Mutations in an antibody Fv against a DUF302 domain-containing protein

The target is a DUF302 domain-containing protein from Verrucomicrobiota.

Target sequence: MNNQQTSPNPDSPVFSRTTSTPADATAARLMEVAKENGFGTLHSYDLKQILTSKGFPQTKACHVLEVCNPAQASKVLAADYGMNIMLPCRISVYEDDGKTVIAMARPASLIGLFAPKAELQAVAREVESTMVKIIEDTAGGS

Starting Fv, with heavy (HC) and light (LC) chains each numbered sequentially: VH: QVQLVQSGAEVKKPGASVKVSCKASGYTFSDSYISWVRQAPGQGLEWMGVIFNILITLYAQKLQGRVTMTTDTSTSTAYMELRSLRSDDTAVYYCARLYRTYFDVWGQGTTVTVSS VL: DIQMTQSPSSLSASVGDRVTITCRASEDIIFFLSWYQQKPGKAPKLLIYASDYLYTGVPSRFSGSGSGTDFTLTISSLQPEDFATYYCQQAFFPITFGQGTKLEIK

The two are predicted to dock like this:
Amino acid sequence: MNNQQTSPNPDSPVFSRTTSTPADATAARLMEVAKENGFGTLHSYDLKQILTSKGFPQTKACHVLEVCNPAQASKVLAADYGMNIMLPCRISVYEDDGKTVIAMARPASLIGLFAPKAELQAVAREVESTMVKIIEDTAGGS
Amino acid sequence: QVQLVQSGAEVKKPGASVKVSCKASGYTFSDSYISWVRQAPGQGLEWMGVIFNILITLYAQKLQGRVTMTTDTSTSTAYMELRSLRSDDTAVYYCARLYRTYFDVWGQGTTVTVSS
Amino acid sequence: DIQMTQSPSSLSASVGDRVTITCRASEDIIFFLSWYQQKPGKAPKLLIYASDYLYTGVPSRFSGSGSGTDFTLTISSLQPEDFATYYCQQAFFPITFGQGTKLEIK
Repeated sequence: MNNQQTSPNPDSPVFSRTTSTPADATAARLMEVAKENGFGTLHSYDLKQILTSKGFPQTKACHVLEVCNPAQASKVLAADYGMNIMLPCRISVYEDDGKTVIAMARPASLIGLFAPKAELQAVAREVESTMVKIIEDTAGGS
Repeated sequence: QVQLVQSGAEVKKPGASVKVSCKASGYTFSDSYISWVRQAPGQGLEWMGVIFNILITLYAQKLQGRVTMTTDTSTSTAYMELRSLRSDDTAVYYCARLYRTYFDVWGQGTTVTVSS
Repeated sequence: DIQMTQSPSSLSASVGDRVTITCRASEDIIFFLSWYQQKPGKAPKLLIYASDYLYTGVPSRFSGSGSGTDFTLTISSLQPEDFATYYCQQAFFPITFGQGTKLEIK
């Protein structure tokens, strides 16, 4: 049985939550919640700012965050170096219809596309579990 | 509560091997990783390696080829075996729980003395 | 390998003093730095993780700061039980520790 059955759409390759907190503040909070859970933000892209500064005005916030845990990344690379293409994990925080959406492609769904060793699937589920907690804590209780 | 309890002190001769055990209790053993850290007399802490699971282990380069780290999930016990012992392997050997990025729980230490 | 250099190697201080210990990484480690306290004959104890997060049960007189390559542990008002050796640790593999800072009573 797939333990993802507790969500409204457990088979979706995208995990998301919404919040009424503005996107800029939500992205900042996400980075702090990730840090507390052992995930560093390696890069953060403010697409609204970037595109607007290059002459393509944007009205909706969109942040793309690349986050990484050193132990989990090292475990993936030690098991199968070619799986570096799954690193780092990516979370988007963006404005949609007056709300903020926090979303990721599920690591467990993405790793499944490569038919990897069972151990890598277990690692992907472990990463996904922590990332779900980070997203939920950011969105729901802040 | 979370504890790591190690096996007792060992006295060994050069060329021998030592195997130190580390029994975990008070948490789900599979939720974190066990790492080994040693400390020679009067010296600092030296990381030896980590076992992520029975298939994936990383060792410190200087110990590669002489160290083996294993776990037995049925007894929640980790093991560290160091072979071809030398006098500069004399140290206190700690197991420690690597949780996310830090060592939050440490065993009491096992003194290994290598002398001829 | 990422080398961690602590300063000073040792220092003497009195109860009530403010003490600062530094740790420098040879490469950018973001905030993946922890601080440990060790007393003679005892295992190390975690004080600070992720540069500036106080571990549960650790007195609030301990604080950490820094990111990138330069990190600081501060004890705001030294207590008798704080005389120990302090180590920093970076979390990239292979994991490395600083050489230690011995804090002695003056």

All structures here are computed, and so is every judgment that a mutation strengthens, weakens or preserves binding; nothing is measured.

The first variant, LC Asp52Ser, is predicted to bind more weakly than the starting design. The aspartate, in CDR-L2, forms a salt bridge with target Lys35, which neutral serine cannot do. Losing that charge pair is a plausible cause, though the variant's placement on the target is too uncertain to confirm it.

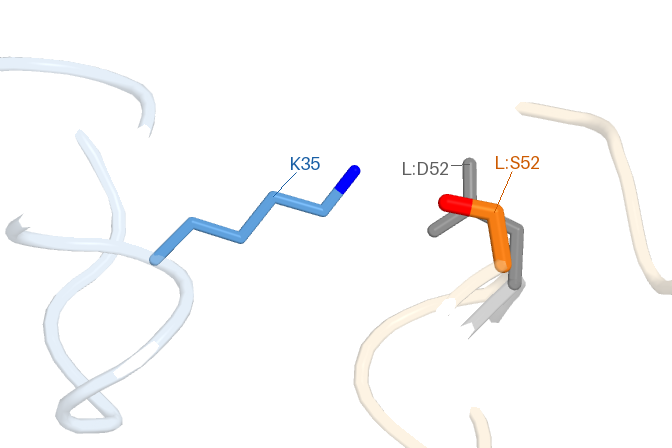
LC Asp52Ser beside target Lys35, with the old side chain in gray, the new one in orange and target residues in blue. The close-ups each come from a single predicted structure, whose polar contacts are dashed; the text counts only contacts that most of the models share.

LC Tyr49Arg gives a predicted loss. This framework tyrosine only grazes target Glu36. An arginine might seem a good partner for the glutamate, but no reliable model of the complex emerges, and the slight original contact does not explain the result.

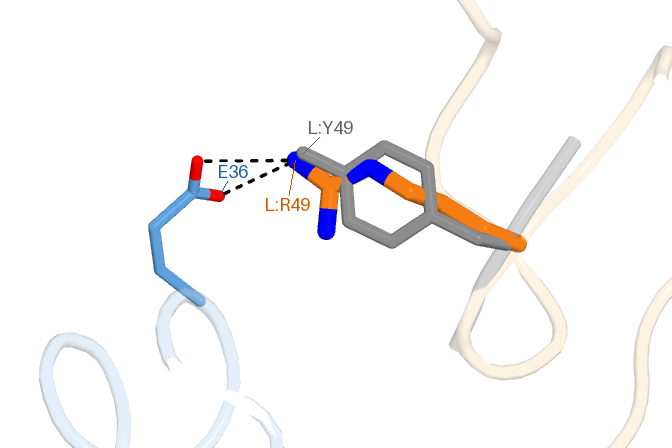
LC Tyr49Arg with target Glu36.

With LC Tyr53His, the Fv is predicted to bind more weakly. The CDR-L2 tyrosine lies against target Lys35 and Glu36 and hydrogen bonds to Glu32, all on one helix. Histidine is probably too short to do both jobs, although its own contacts cannot be modelled with confidence.

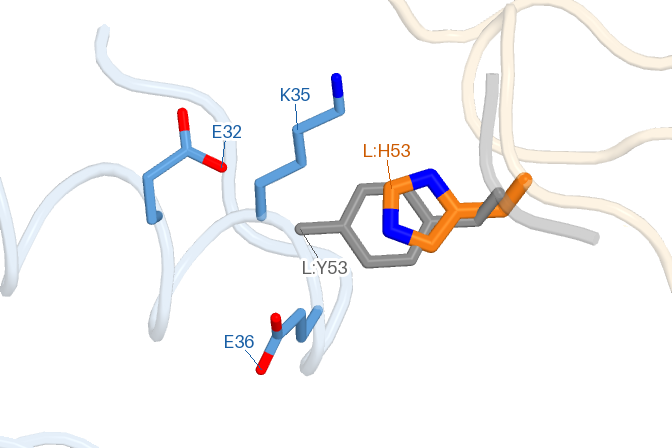
LC Tyr53His with target Glu32, Lys35 and Glu36.

LC Phe31His brings a predicted gain and becomes the current lead. In CDR-L1, phenylalanine touches target Lys35 and Gly40, while histidine keeps only Lys35. Elsewhere, LC Phe32 picks up target Phe39, HC Tyr33 reaches Ala71 and HC Phe52 reaches Ser74, while HC Ile56 leaves Lys75. The smaller, more polar ring may suit the lysine's surroundings or let the Fv settle more closely.

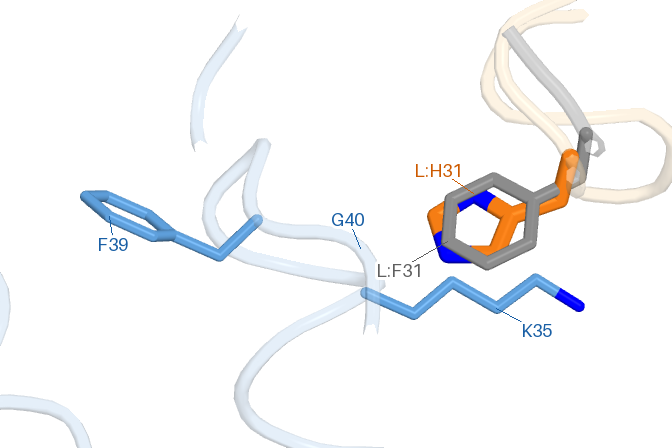
LC Phe31His with target Lys35, Phe39 and Gly40.

HC Leu55Gly is predicted to bind more tightly and is carried forward. The CDR-H2 leucine rests against target Glu119, whereas glycine makes no lasting contact. Target Lys75, however, gains hydrogen bonds from HC Tyr33 and HC Asn53 and packing from HC Ile54. Glycine permits backbone angles that other residues disfavor, so it may help the loop gather around the lysine.

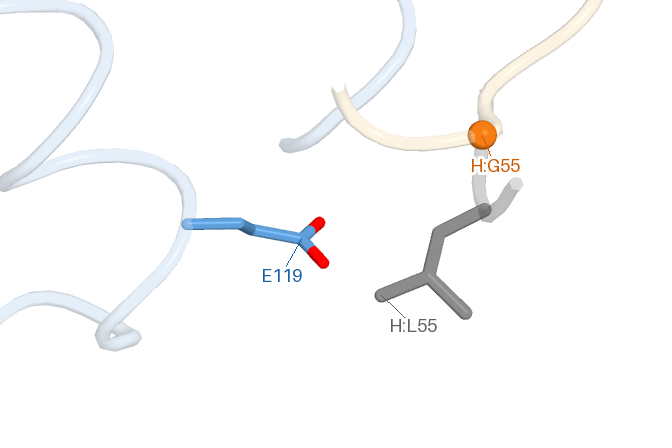
HC Leu55Gly with target Glu119.

For LC Tyr53Arg, the prediction is a large loss against the current lead. The tyrosine's contacts with target Glu32, Lys35 and Glu36 disappear, and arginine finds no steady partner despite the nearby acids. The Fv shifts, separating HC Tyr33 and HC Ile54 from target Lys75, and HC Ile56 from Ala79. Taken with the histidine variant, this suggests that the site needs tyrosine's combination of a broad ring and a far-reaching hydroxyl.

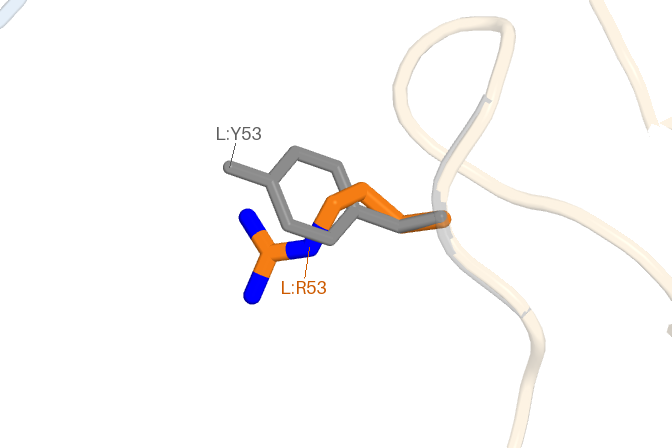
LC Tyr53Arg with the old binder superimposed on the new pose and no target residue near enough to be drawn.

HC Arg100Lys leaves predicted binding about the same, and the current lead keeps arginine. This CDR-H3 residue lies along target Asn37 and Gly38 and hydrogen bonds to Asn37 and the backbone of Glu36. Lysine retains the packing without those bonds, so they appear to add little so long as a long, basic side chain covers the spot.

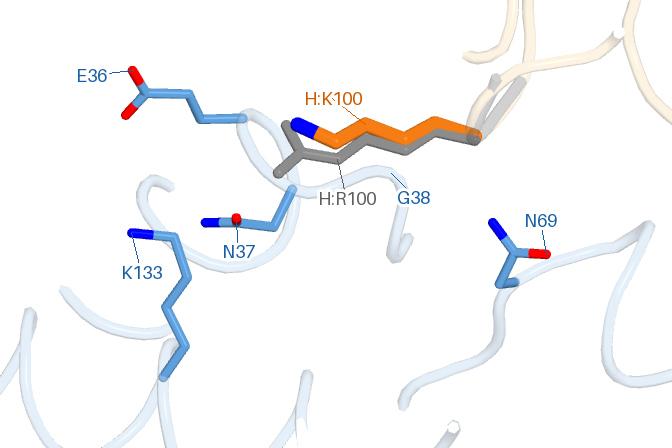
HC Arg100Lys with target Glu36, Asn37, Gly38, Asn69 and Lys133.

HC Ile54Val is essentially neutral for predicted binding and is not adopted. The CDR-H2 isoleucine touches target Lys75, Glu119 and Val123. Valine, also branched at the β-carbon but one carbon smaller, keeps Lys75 and Glu119. Its lost contact with Val123, like that of HC Phe52 with target Ser74, seems dispensable.

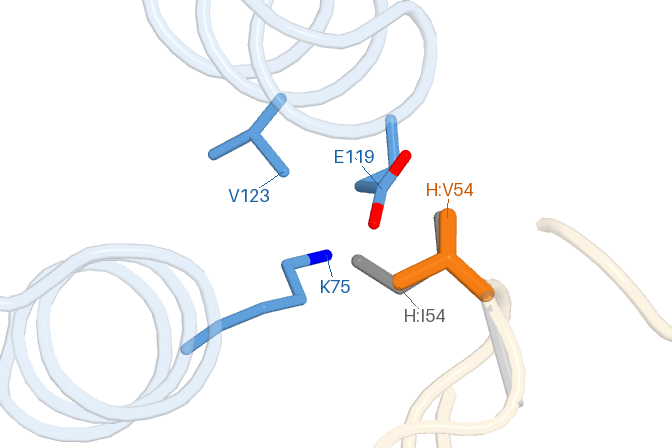
HC Ile54Val with target Lys75, Glu119 and Val123.

LC His31Phe, which restores the original residue, is predicted to bind more weakly than the current lead. Phenylalanine adds target Gly40 to the Lys35 contact that histidine makes. The preference for histidine thus holds with HC Gly55 present, although the contacts do not explain it: the residue that touches more fares worse.

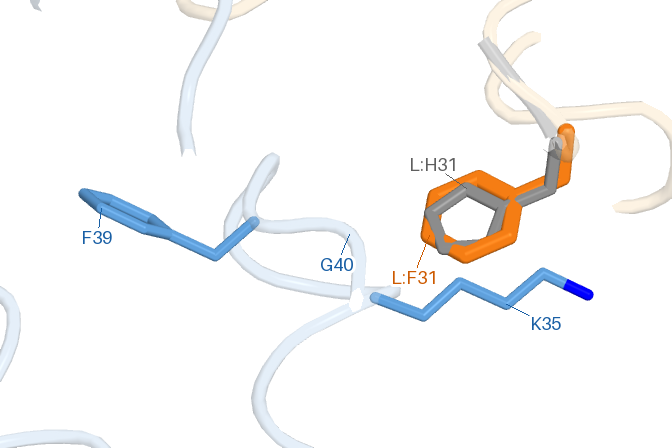
LC His31Phe with target Lys35, Phe39 and Gly40.

A predicted loss follows from LC Phe32Leu. The CDR-L1 phenylalanine spans target Phe39, Gly40 and Pro70, but leucine reaches only the proline, and HC Arg100 also comes away from target Gly38. A glycine leaves backbone exposed, and a flat ring probably covers such a surface better than a branched chain does.

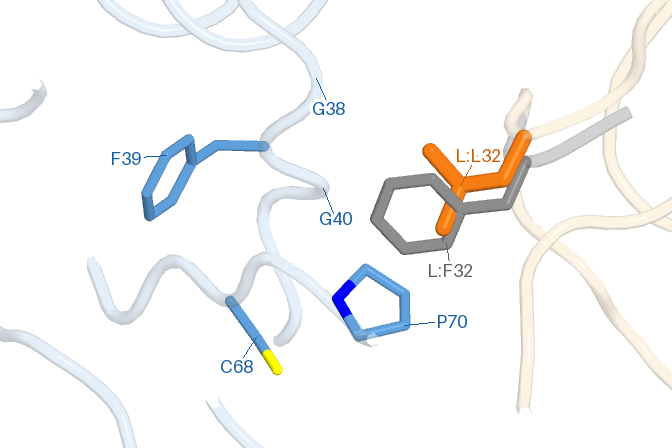
LC Phe32Leu with target Gly38, Phe39, Gly40, Cys68 and Pro70.

The HC Tyr33Asp variant is predicted to bind more tightly and takes over as the current lead. In CDR-H1, tyrosine packs against target Ala71 and Lys75 and hydrogen bonds to Lys75 and Glu126. Aspartate trades all this for a salt bridge with Lys75, and HC Arg100 loses its bond to the target's Glu36 backbone. A well-placed charge pair with this already surrounded lysine seems to outweigh the contacts given up.

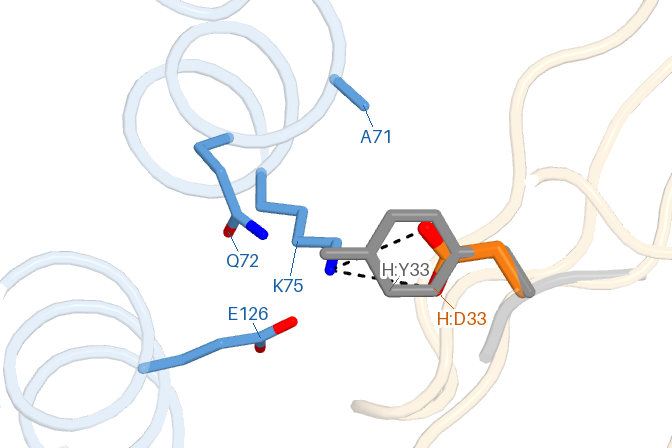
HC Tyr33Asp with target Ala71, Gln72, Lys75 and Glu126.

HC Ile54Leu yields a predicted loss. Leucine keeps target Glu119 but exchanges Lys75 and Val123 for Ala122, while HC Ile56 loses target Ala78 and Ala79. Since valine was tolerated without Val123, the likelier costs are the Lys75 contact and the neighbor's packing. Branching close to the backbone appears to matter more here than size.

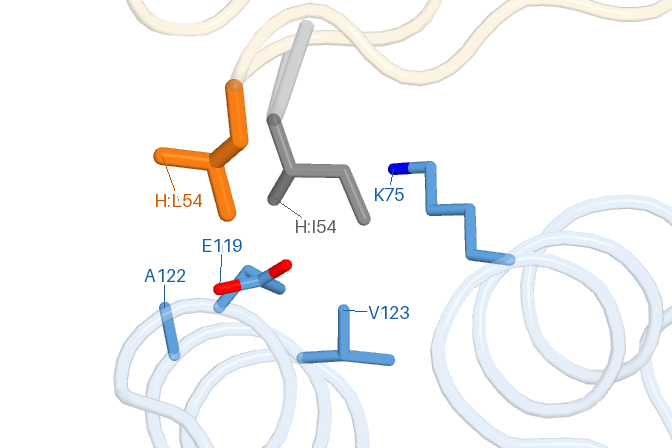
HC Ile54Leu with target Lys75, Glu119, Ala122 and Val123.

LC Phe32Gly is predicted to bind much more weakly. Without the ring, this position no longer holds target Phe39, Gly40 or Pro70. Neighbors partly fill in, LC Ile30 meeting target Gly40 and Leu42 and LC His31 meeting Pro70. But target Lys35 loses its packing with LC His31 and LC Tyr53 and its salt bridge with LC Asp52, suggesting that the ring also keeps the surrounding loops in register.

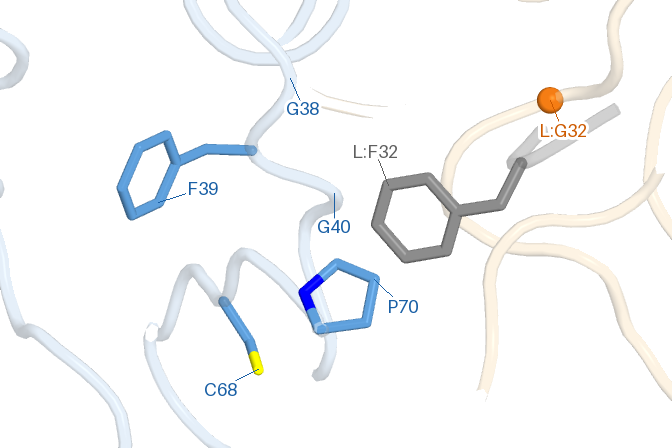
LC Phe32Gly with target Gly38, Phe39, Gly40, Cys68 and Pro70.

LC Phe32Val produces a large predicted loss. Of the patch that phenylalanine covers, valine just brushes target Pro70. Hydrophobicity alone is apparently not enough: leucine reaches part of the patch at some cost, while valine and glycine reach almost none of it at a much greater one.

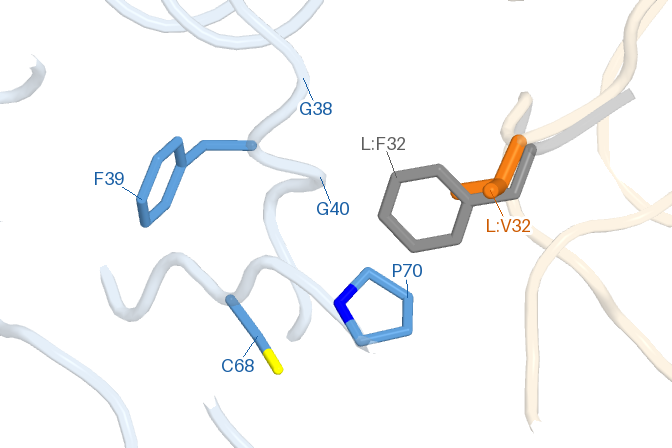
LC Phe32Val with target Gly38, Phe39, Gly40, Cys68 and Pro70.

With HC Phe52Thr, binding is predicted to weaken. The CDR-H2 ring lies across target Ala71, Ser74 and Lys75 on one helix, and threonine retains only Lys75. The backbone hydrogen bond from HC Arg100 to target Asn69 also goes, as does the packing of LC Phe93 on Pro70. The ring's breadth probably helps seat both chains.

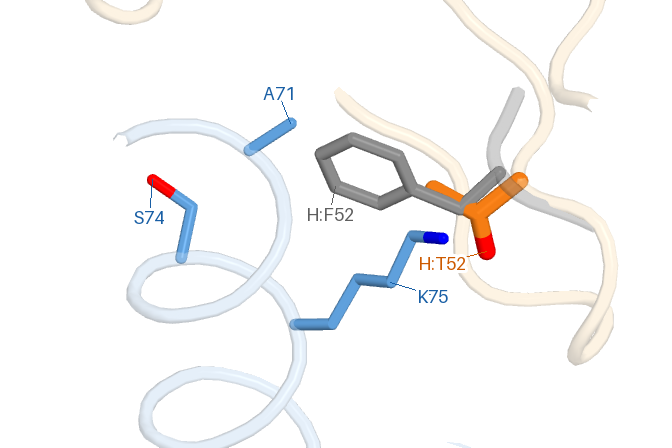
HC Phe52Thr with target Ala71, Ser74 and Lys75.

HC Phe52Asp is predicted to bind far more weakly. Aspartate touches target Lys75 and forms a salt bridge with it, but gives up Ala71 and Ser74. HC Asn53 loses its hydrogen bonds to target Lys75 and Glu126, and HC Ile54 leaves Lys75. New packing of HC Ile56 on target Glu119, HC Leu58 on Ala78 and HC Thr101 on Pro70 does not compensate. With HC Asp33 already serving the lysine, a second acid probably disturbs its partners, on top of the cost of removing the ring.

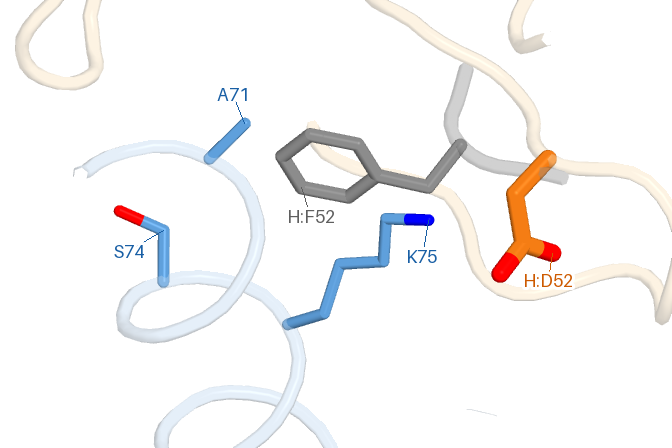
HC Phe52Asp with target Ala71, Ser74 and Lys75.

The best design overall is HC Tyr33Asp + HC Leu55Gly + LC Phe31His. Its interface is modelled with confidence, and it is predicted to bind much more tightly than the starting Fv.

Final sequence: VH: QVQLVQSGAEVKKPGASVKVSCKASGYTFSDSDISWVRQAPGQGLEWMGVIFNIGITLYAQKLQGRVTMTTDTSTSTAYMELRSLRSDDTAVYYCARLYRTYFDVWGQGTTVTVSS VL: DIQMTQSPSSLSASVGDRVTITCRASEDIIHFLSWYQQKPGKAPKLLIYASDYLYTGVPSRFSGSGSGTDFTLTISSLQPEDFATYYCQQAFFPITFGQGTKLEIK

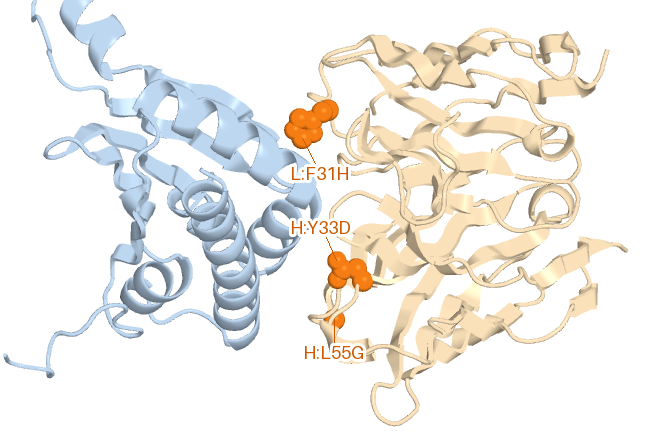
The final complex, with the target in pale blue, the binder in pale orange and the side chains that differ from the start as orange spheres.

The predictions favor a binder that engages two target lysines and covers the surface between them with aromatic rings. Target Lys75 is best served by an acid at HC 33, a hydrogen bond from HC Asn53, the ring of HC Phe52 and a β-branched residue at HC 54, with glycine preferred to leucine at HC 55. Around target Lys35, the favored set is an acid at LC 52, histidine at LC 31 and tyrosine at LC 53, which also reaches Glu32 and Glu36.

Between the lysines, target Phe39, Gly40 and Pro70 call for phenylalanine at LC 32. LC Phe92 and LC Phe93 also cover Pro70, though neither is tested. Target Asn37 and Gly38 accept either arginine or lysine at HC 100.

The predictions disfavor smaller side chains at LC 32, LC 53 and HC 52, leucine at HC 54, and charges added merely because an opposite charge is near, as with arginine at LC 49 or LC 53 and aspartate at HC 52. In these models, a new salt bridge pays off where it leaves the surrounding network largely intact.